# A Nanobody Against an Acidic Site on a Peptidase Domain

An aspartate sits in a surface loop of the target, a peptidase A2 domain-containing protein from Paenibacillus. The site around it includes another aspartate, strands bearing aromatic side chains, and a helix that displays a leucine among glutamates.

Target sequence: MKLNMIYGLPFVDAVFSHRGKEITVSNVLIDTGSATTLLSAEIALELGLEPELTDTIQTMRGVGGKEFVYEKNLDKLTLDSASILEYTIQIGDMDYGIHINAIIGTDFLTNAKIVVDLSELEIYVKVK

Starting nanobody: EVQLVESGGGLVQAGGSLRLSCVASGIDVERRILAWYRQPPGNERDWVATITRKGTHYADSVKGRFTVSRDNAKNTLYLQMNSLEPEDTATYYCWDFRSNIWGQGTLVTVSS

Predicted complex (target, then binder):
Amino acid sequence: MKLNMIYGLPFVDAVFSHRGKEITVSNVLIDTGSATTLLSAEIALELGLEPELTDTIQTMRGVGGKEFVYEKNLDKLTLDSASILEYTIQIGDMDYGIHINAIIGTDFLTNAKIVVDLSELEIYVKVK
Amino acid sequence: EVQLVESGGGLVQAGGSLRLSCVASGIDVERRILAWYRQPPGNERDWVATITRKGTHYADSVKGRFTVSRDNAKNTLYLQMNSLEPEDTATYYCWDFRSNIWGQGTLVTVSS
Repeated sequence: MKLNMIYGLPFVDAVFSHRGKEITVSNVLIDTGSATTLLSAEIALELGLEPELTDTIQTMRGVGGKEFVYEKNLDKLTLDSASILEYTIQIGDMDYGIHINAIIGTDFLTNAKIVVDLSELEIYVKVK
Repeated sequence: EVQLVESGGGLVQAGGSLRLSCVASGIDVERRILAWYRQPPGNERDWVATITRKGTHYADSVKGRFTVSRDNAKNTLYLQMNSLEPEDTATYYCWDFRSNIWGQGTLVTVSS
């Protein structure tokens, strides 16, 4: 899968699936500096991932200071040829001044065995 | 600091309409993800509606009957409730996603 370099940052498309709905999300940042995977609240609501009182809430530090995110169990996340079922993601407002719809962190990249090749500007699933 | 104050609750007959207000301070409602929740008597707090910068979202139980909106000049979130049913009886809460702050609630009672 080819990387789309925007402002020197690597973006891809990824597929988020929940309750029979499937959205191909553009402007997904590959971020090896993030330990967690984030989805914008806009897209989460379209998938039926609405906030609930029982949701785990955490504090994130961003460019605008501290903000709260909530955790949801997503039915499936697909990046390139890799899919992970029943995946815990964080939902945030993601109002960063740059158009980012989701962030894929090292949690997913390591679990899905993704290689990020910045020399060829691509990602792929490691074989063997 | 962030403060949310709901108002507009009361007693209304089934089939009637009511508009709730949530006046905000310490935030700008134009740029926030804001939601309405409700807690029916003896039950847990349920999601009703969310307004974001790009649109509005509703629970299936209120779609077509309820409308969430905001007035940026008054820094106020609204919930317009039409075709009210006894099952809509609840305390209604306003919530700011980013700060995780709740209002104190306003009671809506729908009689048959």

All structures and changes in binding were computed, and none was measured. Residues are numbered sequentially along each chain, without an antibody numbering scheme.

In the starting model, the binder's CDR2 met the target's helix at Glu42 and Leu45, while CDR1 and CDR3 converged on that loop aspartate, Asp93. CDR3 also reached target Phe68 and Tyr70, and the framework rested on the target loop spanning Glu50 to Leu53. Each step edited the working design, the best sequence up to that point.

## The loops around target Asp93

Step 1 tried Ile33Val in CDR1, and predicted binding dropped. The isoleucine had rested against target Asp93, while the valine, one carbon smaller, touched both Asp93 and Ala41. These contacts did not explain the loss. Ile33 stayed.

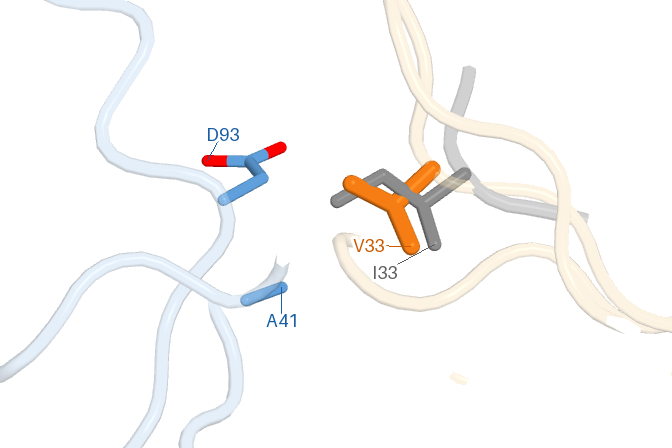
Ile33Val beside target Ala41 and Asp93, with the old side chain gray, the new one orange and target residues blue. In every panel, a dashed line is a polar contact in that particular model; the text follows the consensus of the predictions, so the two can differ.

Step 2 combined Thr52Gln in CDR2 with Phe97Leu and Arg98Thr in CDR3, and was predicted to weaken binding greatly. Binder Thr52 had hydrogen-bonded to target Glu42, Phe97 had covered target Tyr70, Gly92 and Asp93, and Arg98 had paired its backbone with that of target Phe68. The variant could not be placed reliably, so no single edit could be blamed, and all were dropped.

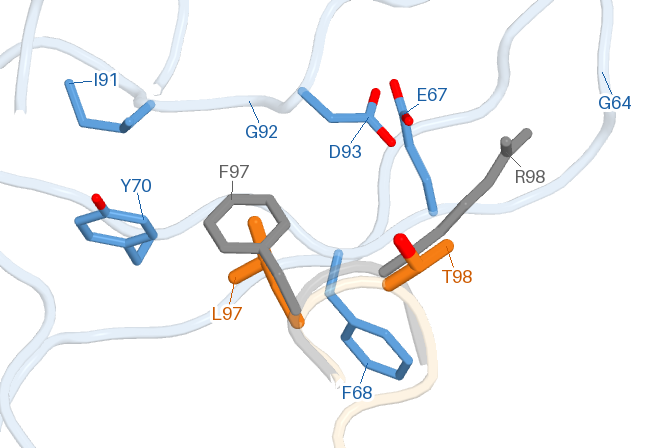
Phe97Leu and Arg98Thr laid onto the earlier design's pose, near target Phe68, Tyr70 and Asp93.

In step 3, the mutant carrying Arg31His, Arg98Tyr and Ser99Trp showed greatly diminished computed binding. Binder Arg31 and Ser99 had only grazed target Asp95 and Phe68, respectively. No dependable complex emerged, but removing two arginines near an acidic loop plausibly cost attraction, and the bulky rings may have disturbed the backbone pairing at position 98. The starting design stood.

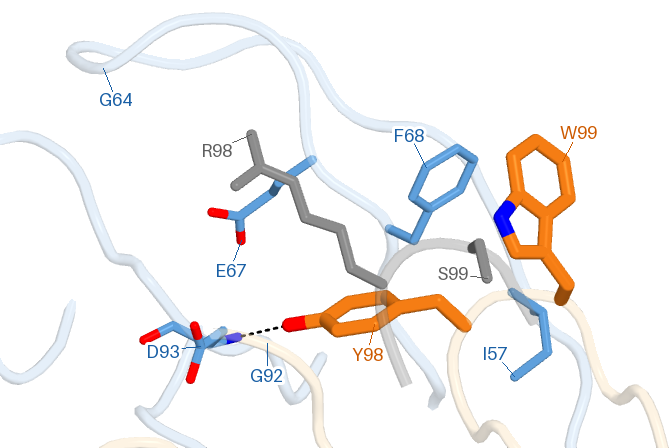
Arg98Tyr and Ser99Trp near target Ile57, Glu67, Phe68 and Asp93.

Swapped into the working design in step 4, Ile33Val, Gly55Gln and Phe97Leu boosted predicted binding. In CDR2, glycine had scarcely reached target Glu42, whereas glutamine lay against Glu42 and Glu46 and hydrogen-bonded to both. Its amide can donate hydrogen bonds to carboxylates, which suits this helix. Binder Leu97 kept the phenylalanine's partners, and Val33 touched target Ala41 and added a backbone hydrogen bond to Asp93. The glutamine was a plausible contributor, though it was not tested alone. All three edits were carried forward.

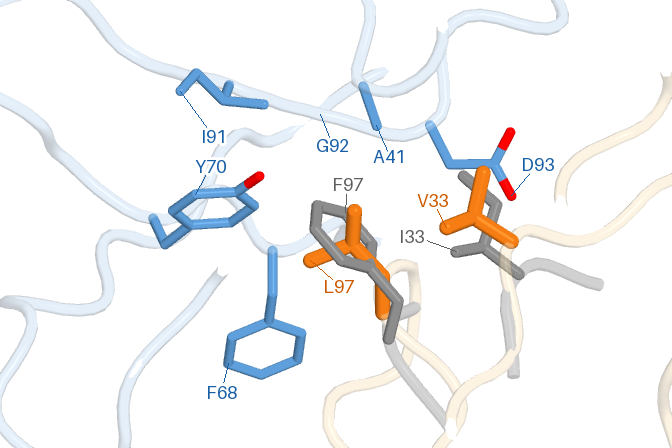
Phe97Leu and Ile33Val among target Ala41, Tyr70, Gly92 and Asp93.

In the Val33Ile variant of step 5, the binder's modelled hold was weaker. Isoleucine kept the valine's contacts, and binder Arg53 even gained a salt bridge to target Asp93, so the contacts offered no clear cause. Val33 stayed. Since step 1 had favored isoleucine, the preference here apparently depended on the rest of the binder.

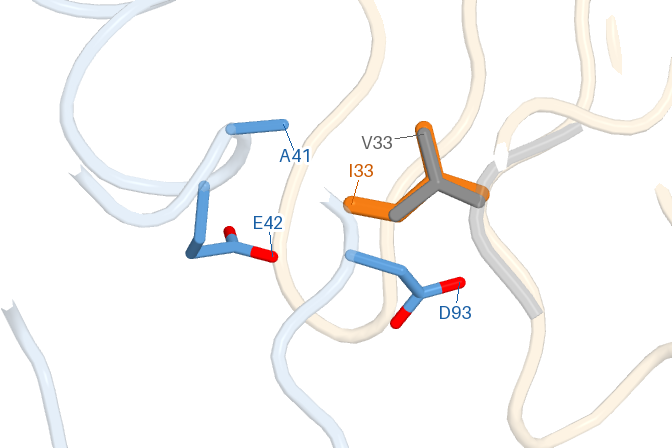
Val33Ile beside target Ala41, Glu42 and Asp93.

Step 6 swapped in Val33Ile with Lys54Asn and ended with a weaker predicted binder. Ile33 lost the contact with target Ala41 and the backbone hydrogen bond to Asp93. In CDR2, Asn54 gained a hydrogen bond to target Glu42 but gave up a positive charge beside it. Because Val33Ile had been unfavorable alone, the asparagine's own effect remained uncertain. Neither edit was kept.

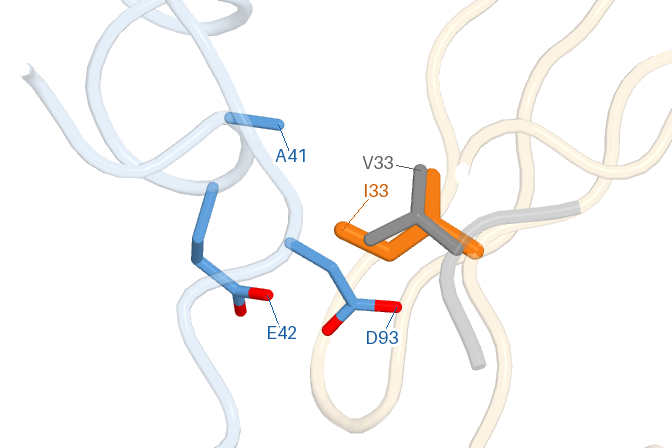
The Val33Ile edit of step 6, with target Ala41, Glu42 and Asp93.

## The helix face and the Phe68 strand

Step 7 tried His57Tyr in CDR2, and binding fell in the model. Histidine had leaned on target Leu45, and tyrosine reached Glu46 as well. However, binder Gln55 lost its hydrogen bond to target Glu42 and its packing against Glu46, suggesting that the tyrosine gained ground at its neighbor's expense. His57 stayed.

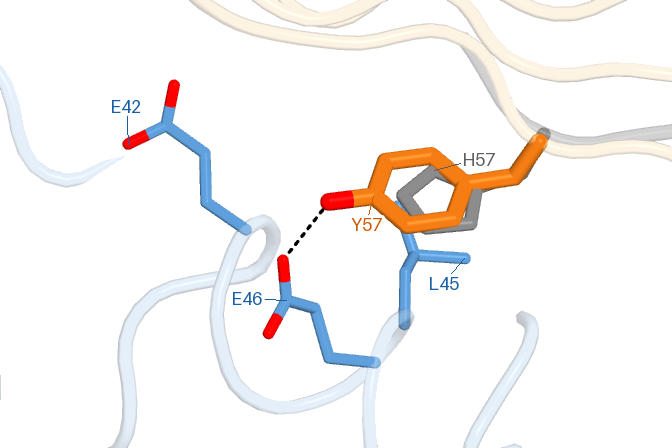
His57Tyr against target Glu42, Leu45 and Glu46.

Step 8 paired His57Phe with Ser99Leu and was predicted to strengthen binding. Phenylalanine spread across target Glu42, Leu45 and Glu46 while binder Gln55 kept its hydrogen bonds. A nonpolar ring suits leucine and the carbon stems of glutamates, and without tyrosine's hydroxyl it may have fitted more easily. Binder Leu99 only brushed target Lys66 and Phe68. Elsewhere, target Asp95 gained packing from binder Arg53 and a salt bridge from binder Arg98. Both edits entered the working design, their separate shares unknown.

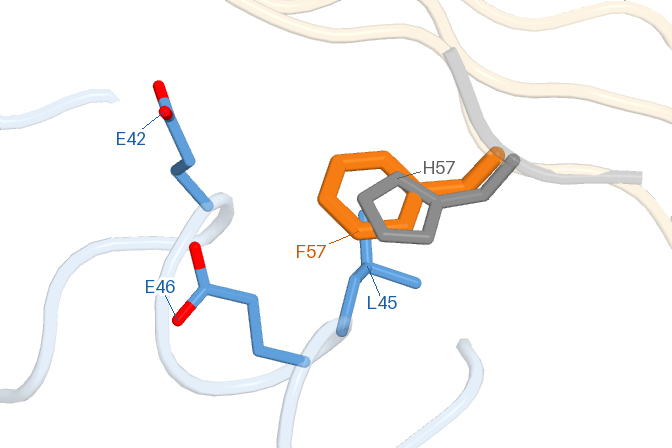
His57Phe against target Glu42, Leu45 and Glu46.

In step 9, the mutant with Arg53Asn and Asn100Leu had sharply diminished predicted binding. Binder Arg53 had formed salt bridges with target Asp93 and Asp95 and hydrogen bonds to the backbone of Asp93 and Met94. Binder Asn100 had lain against target Phe68. The variant's position was uncertain, but a short, neutral asparagine seemed unlikely to replace the arginine's network. The leucine may also have contributed, and both edits were discarded.

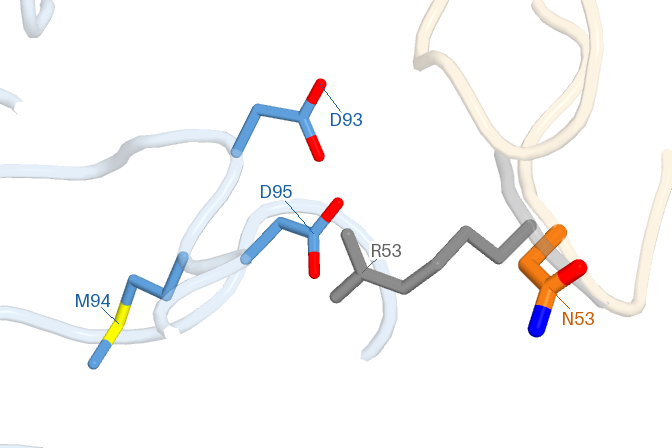
Arg53Asn beside target Asp93, Met94 and Asp95.

Introduced into the working design in step 10, Gln55Gly, Phe57Tyr and Leu99Ser impaired computed binding. Glycine made no lasting contact with the helix, and Ser99 remained marginal. Binder Tyr57 hydrogen-bonded to target Glu46 but no longer covered Glu42. The hydrogen bond from binder Thr52 to target Glu42 also disappeared, as did the salt bridge from binder Arg98 to target Asp95. The new contacts apparently could not repay these losses, and the edits were set aside.

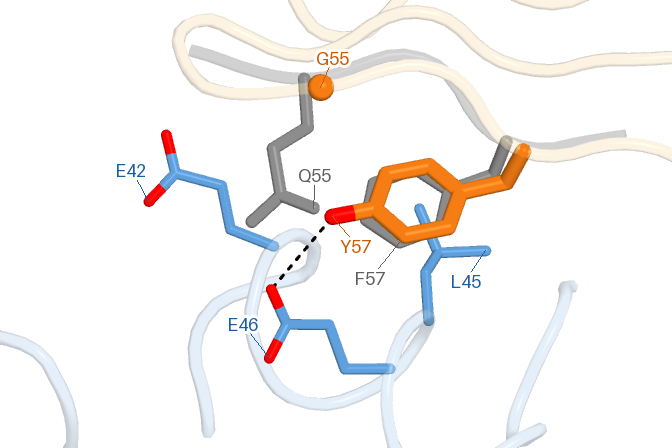
Phe57Tyr and Gln55Gly facing target Glu42, Leu45 and Glu46.

In the step 11 variant, with Phe57Gly and Arg98Tyr, the predicted hold was far weaker. Glycine removed the ring that had covered the helix. Tyrosine could not reproduce the salt bridges from binder Arg98 to target Asp93 and Asp95. Either loss could have mattered, and no trustworthy complex was obtained. The working design was unchanged.

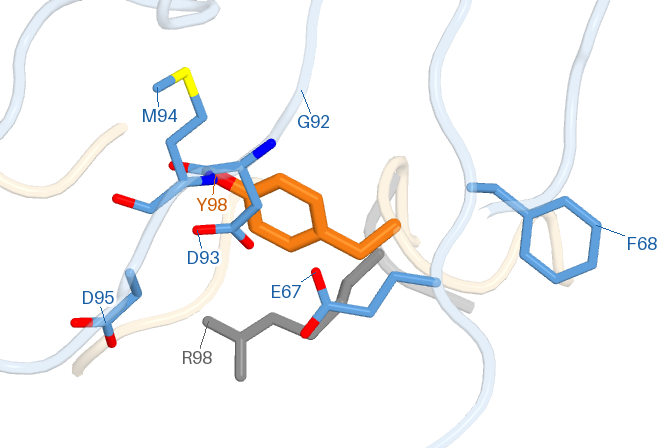
Arg98Tyr laid onto the earlier design's pose, near target Glu67, Phe68, Asp93 and Asp95.

## Around target Leu45 and along CDR3

Step 12 swapped in Thr50Leu in CDR2, and the variant was predicted to bind about as well as the working design. Leucine kept the threonine's contact with target Leu45 and extended to Pro51. The backbones of binder Arg53 and Lys54 gained hydrogen bonds to target Glu42, while binder Gln55 and Phe57 stopped packing against it. Gains and losses may have cancelled, and Thr50 stayed.

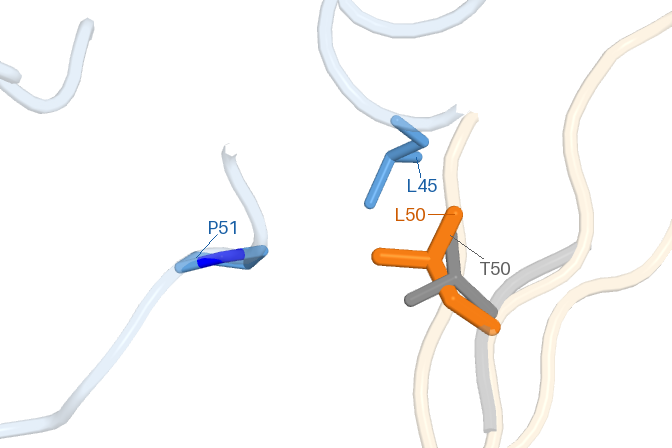
Thr50Leu beside target Leu45 and Pro51.

Step 13 tried Asn100Met in CDR3, and modelled binding dropped. The longer methionine reached beyond target Phe68 to Ile57 and Val69. Across the interface, however, binder Arg53 lost packing against target Asp95, as did binder Gln55 and Phe57 against target Glu42. Extra bulk at the strands may have shifted the seating of CDR2. Asn100 was retained.

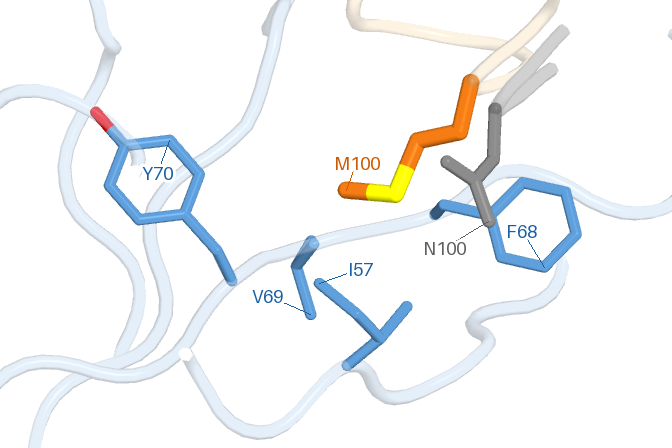
Asn100Met among target Ile57, Phe68, Val69 and Tyr70.

Step 14 combined Leu97Thr with Arg98Tyr and was predicted to weaken binding severely. Binder Leu97 had rested on target Tyr70 and Gly92, a surface that a smaller, polar threonine would probably cover less well. Tyrosine again removed the charge facing the target's aspartates. With no reliable placement of the variant, these causes remained inferences. Neither edit was kept.

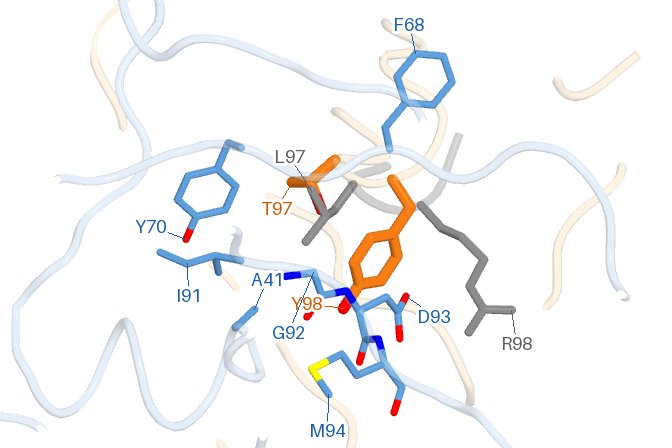
Arg98Tyr and Leu97Thr laid onto the earlier design's pose, near target Phe68, Tyr70, Gly92 and Asp93.

In step 15, the Thr50Pro mutant showed enhanced predicted binding. Proline touched target Leu45 as threonine had, and binder Phe57 lost its contact with target Glu42, so the contacts did not explain the gain. Proline restricts backbone motion and may have steadied the base of CDR2. The edit was carried forward.

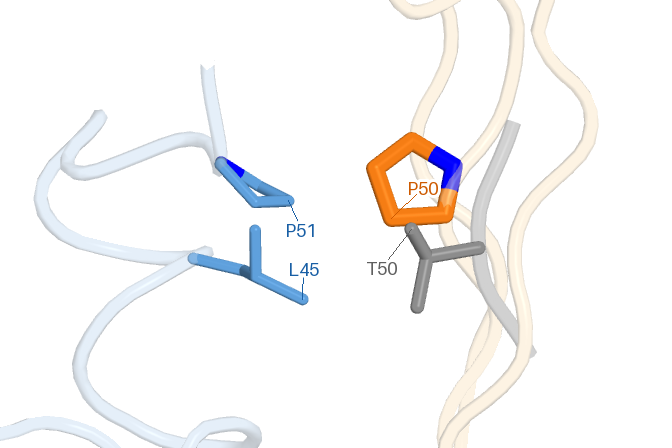
Thr50Pro beside target Leu45 and Pro51.

Placed in the working design in step 16, Thr52Tyr, Lys54Arg and Arg98Asn greatly impaired computed binding. Lys54Arg preserved the charge near target Glu42, but Thr52Tyr put a large ring where a small side chain had hydrogen-bonded to that glutamate. Arg98Asn removed the charge paired with target Asp93 and Asp95. The complex could not be modelled with confidence, leaving each edit's part unresolved, and all were dropped.

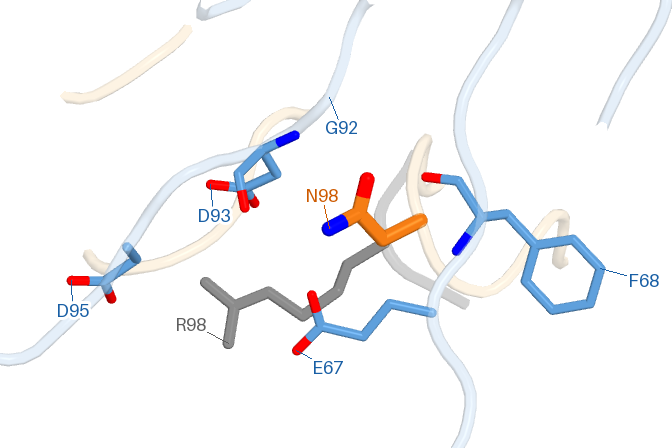
Arg98Asn laid onto the earlier design's pose, near target Glu67, Phe68, Asp93 and Asp95.

## The whole interface

The best design came from step 15 and carried Ile33Val, Thr50Pro, Gly55Gln, His57Phe, Phe97Leu and Ser99Leu. Its interface was confidently modelled, and its predicted binding was far better than that of the start.

Final nanobody: EVQLVESGGGLVQAGGSLRLSCVASGIDVERRVLAWYRQPPGNERDWVAPITRKQTFYADSVKGRFTVSRDNAKNTLYLQMNSLEPEDTATYYCWDLRLNIWGQGTLVTVSS

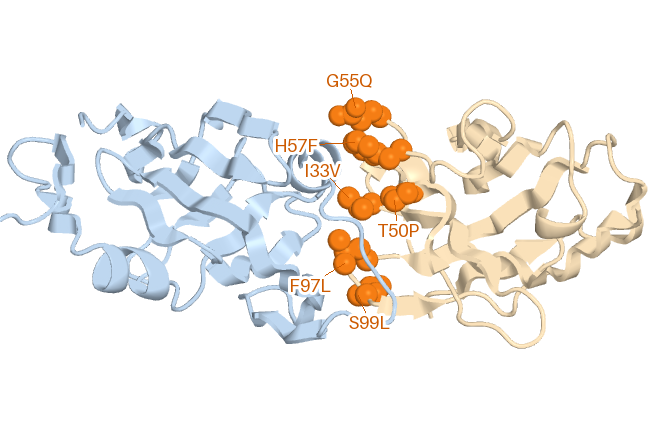
The final complex, with the target pale blue, the binder pale orange and side chains that differ from the start as orange spheres.

The predictions favored arginines at binder positions 53 and 98, facing the target's Asp93 and Asp95 loop. Every variant lacking either fared far worse, although each also carried other edits. Against the helix, they favored a small hydrogen-bonding threonine at 52, an amide donor at 55, a phenyl ring at 57 and proline at 50. Leucine at 97 covered target Tyr70 and Gly92, while valine at 33 was preferred only alongside binder Gln55 and Leu97. Framework Tyr37, Trp47 and Trp102, with Trp95 of CDR3, met the target's Glu50 to Leu53 loop and were never varied.

The predictions argued against removing positive charge near the aspartates, against tyrosine at binder position 57 and against methionine at 100. In those last two cases, a larger side chain touched more of the target while contacts elsewhere were lost.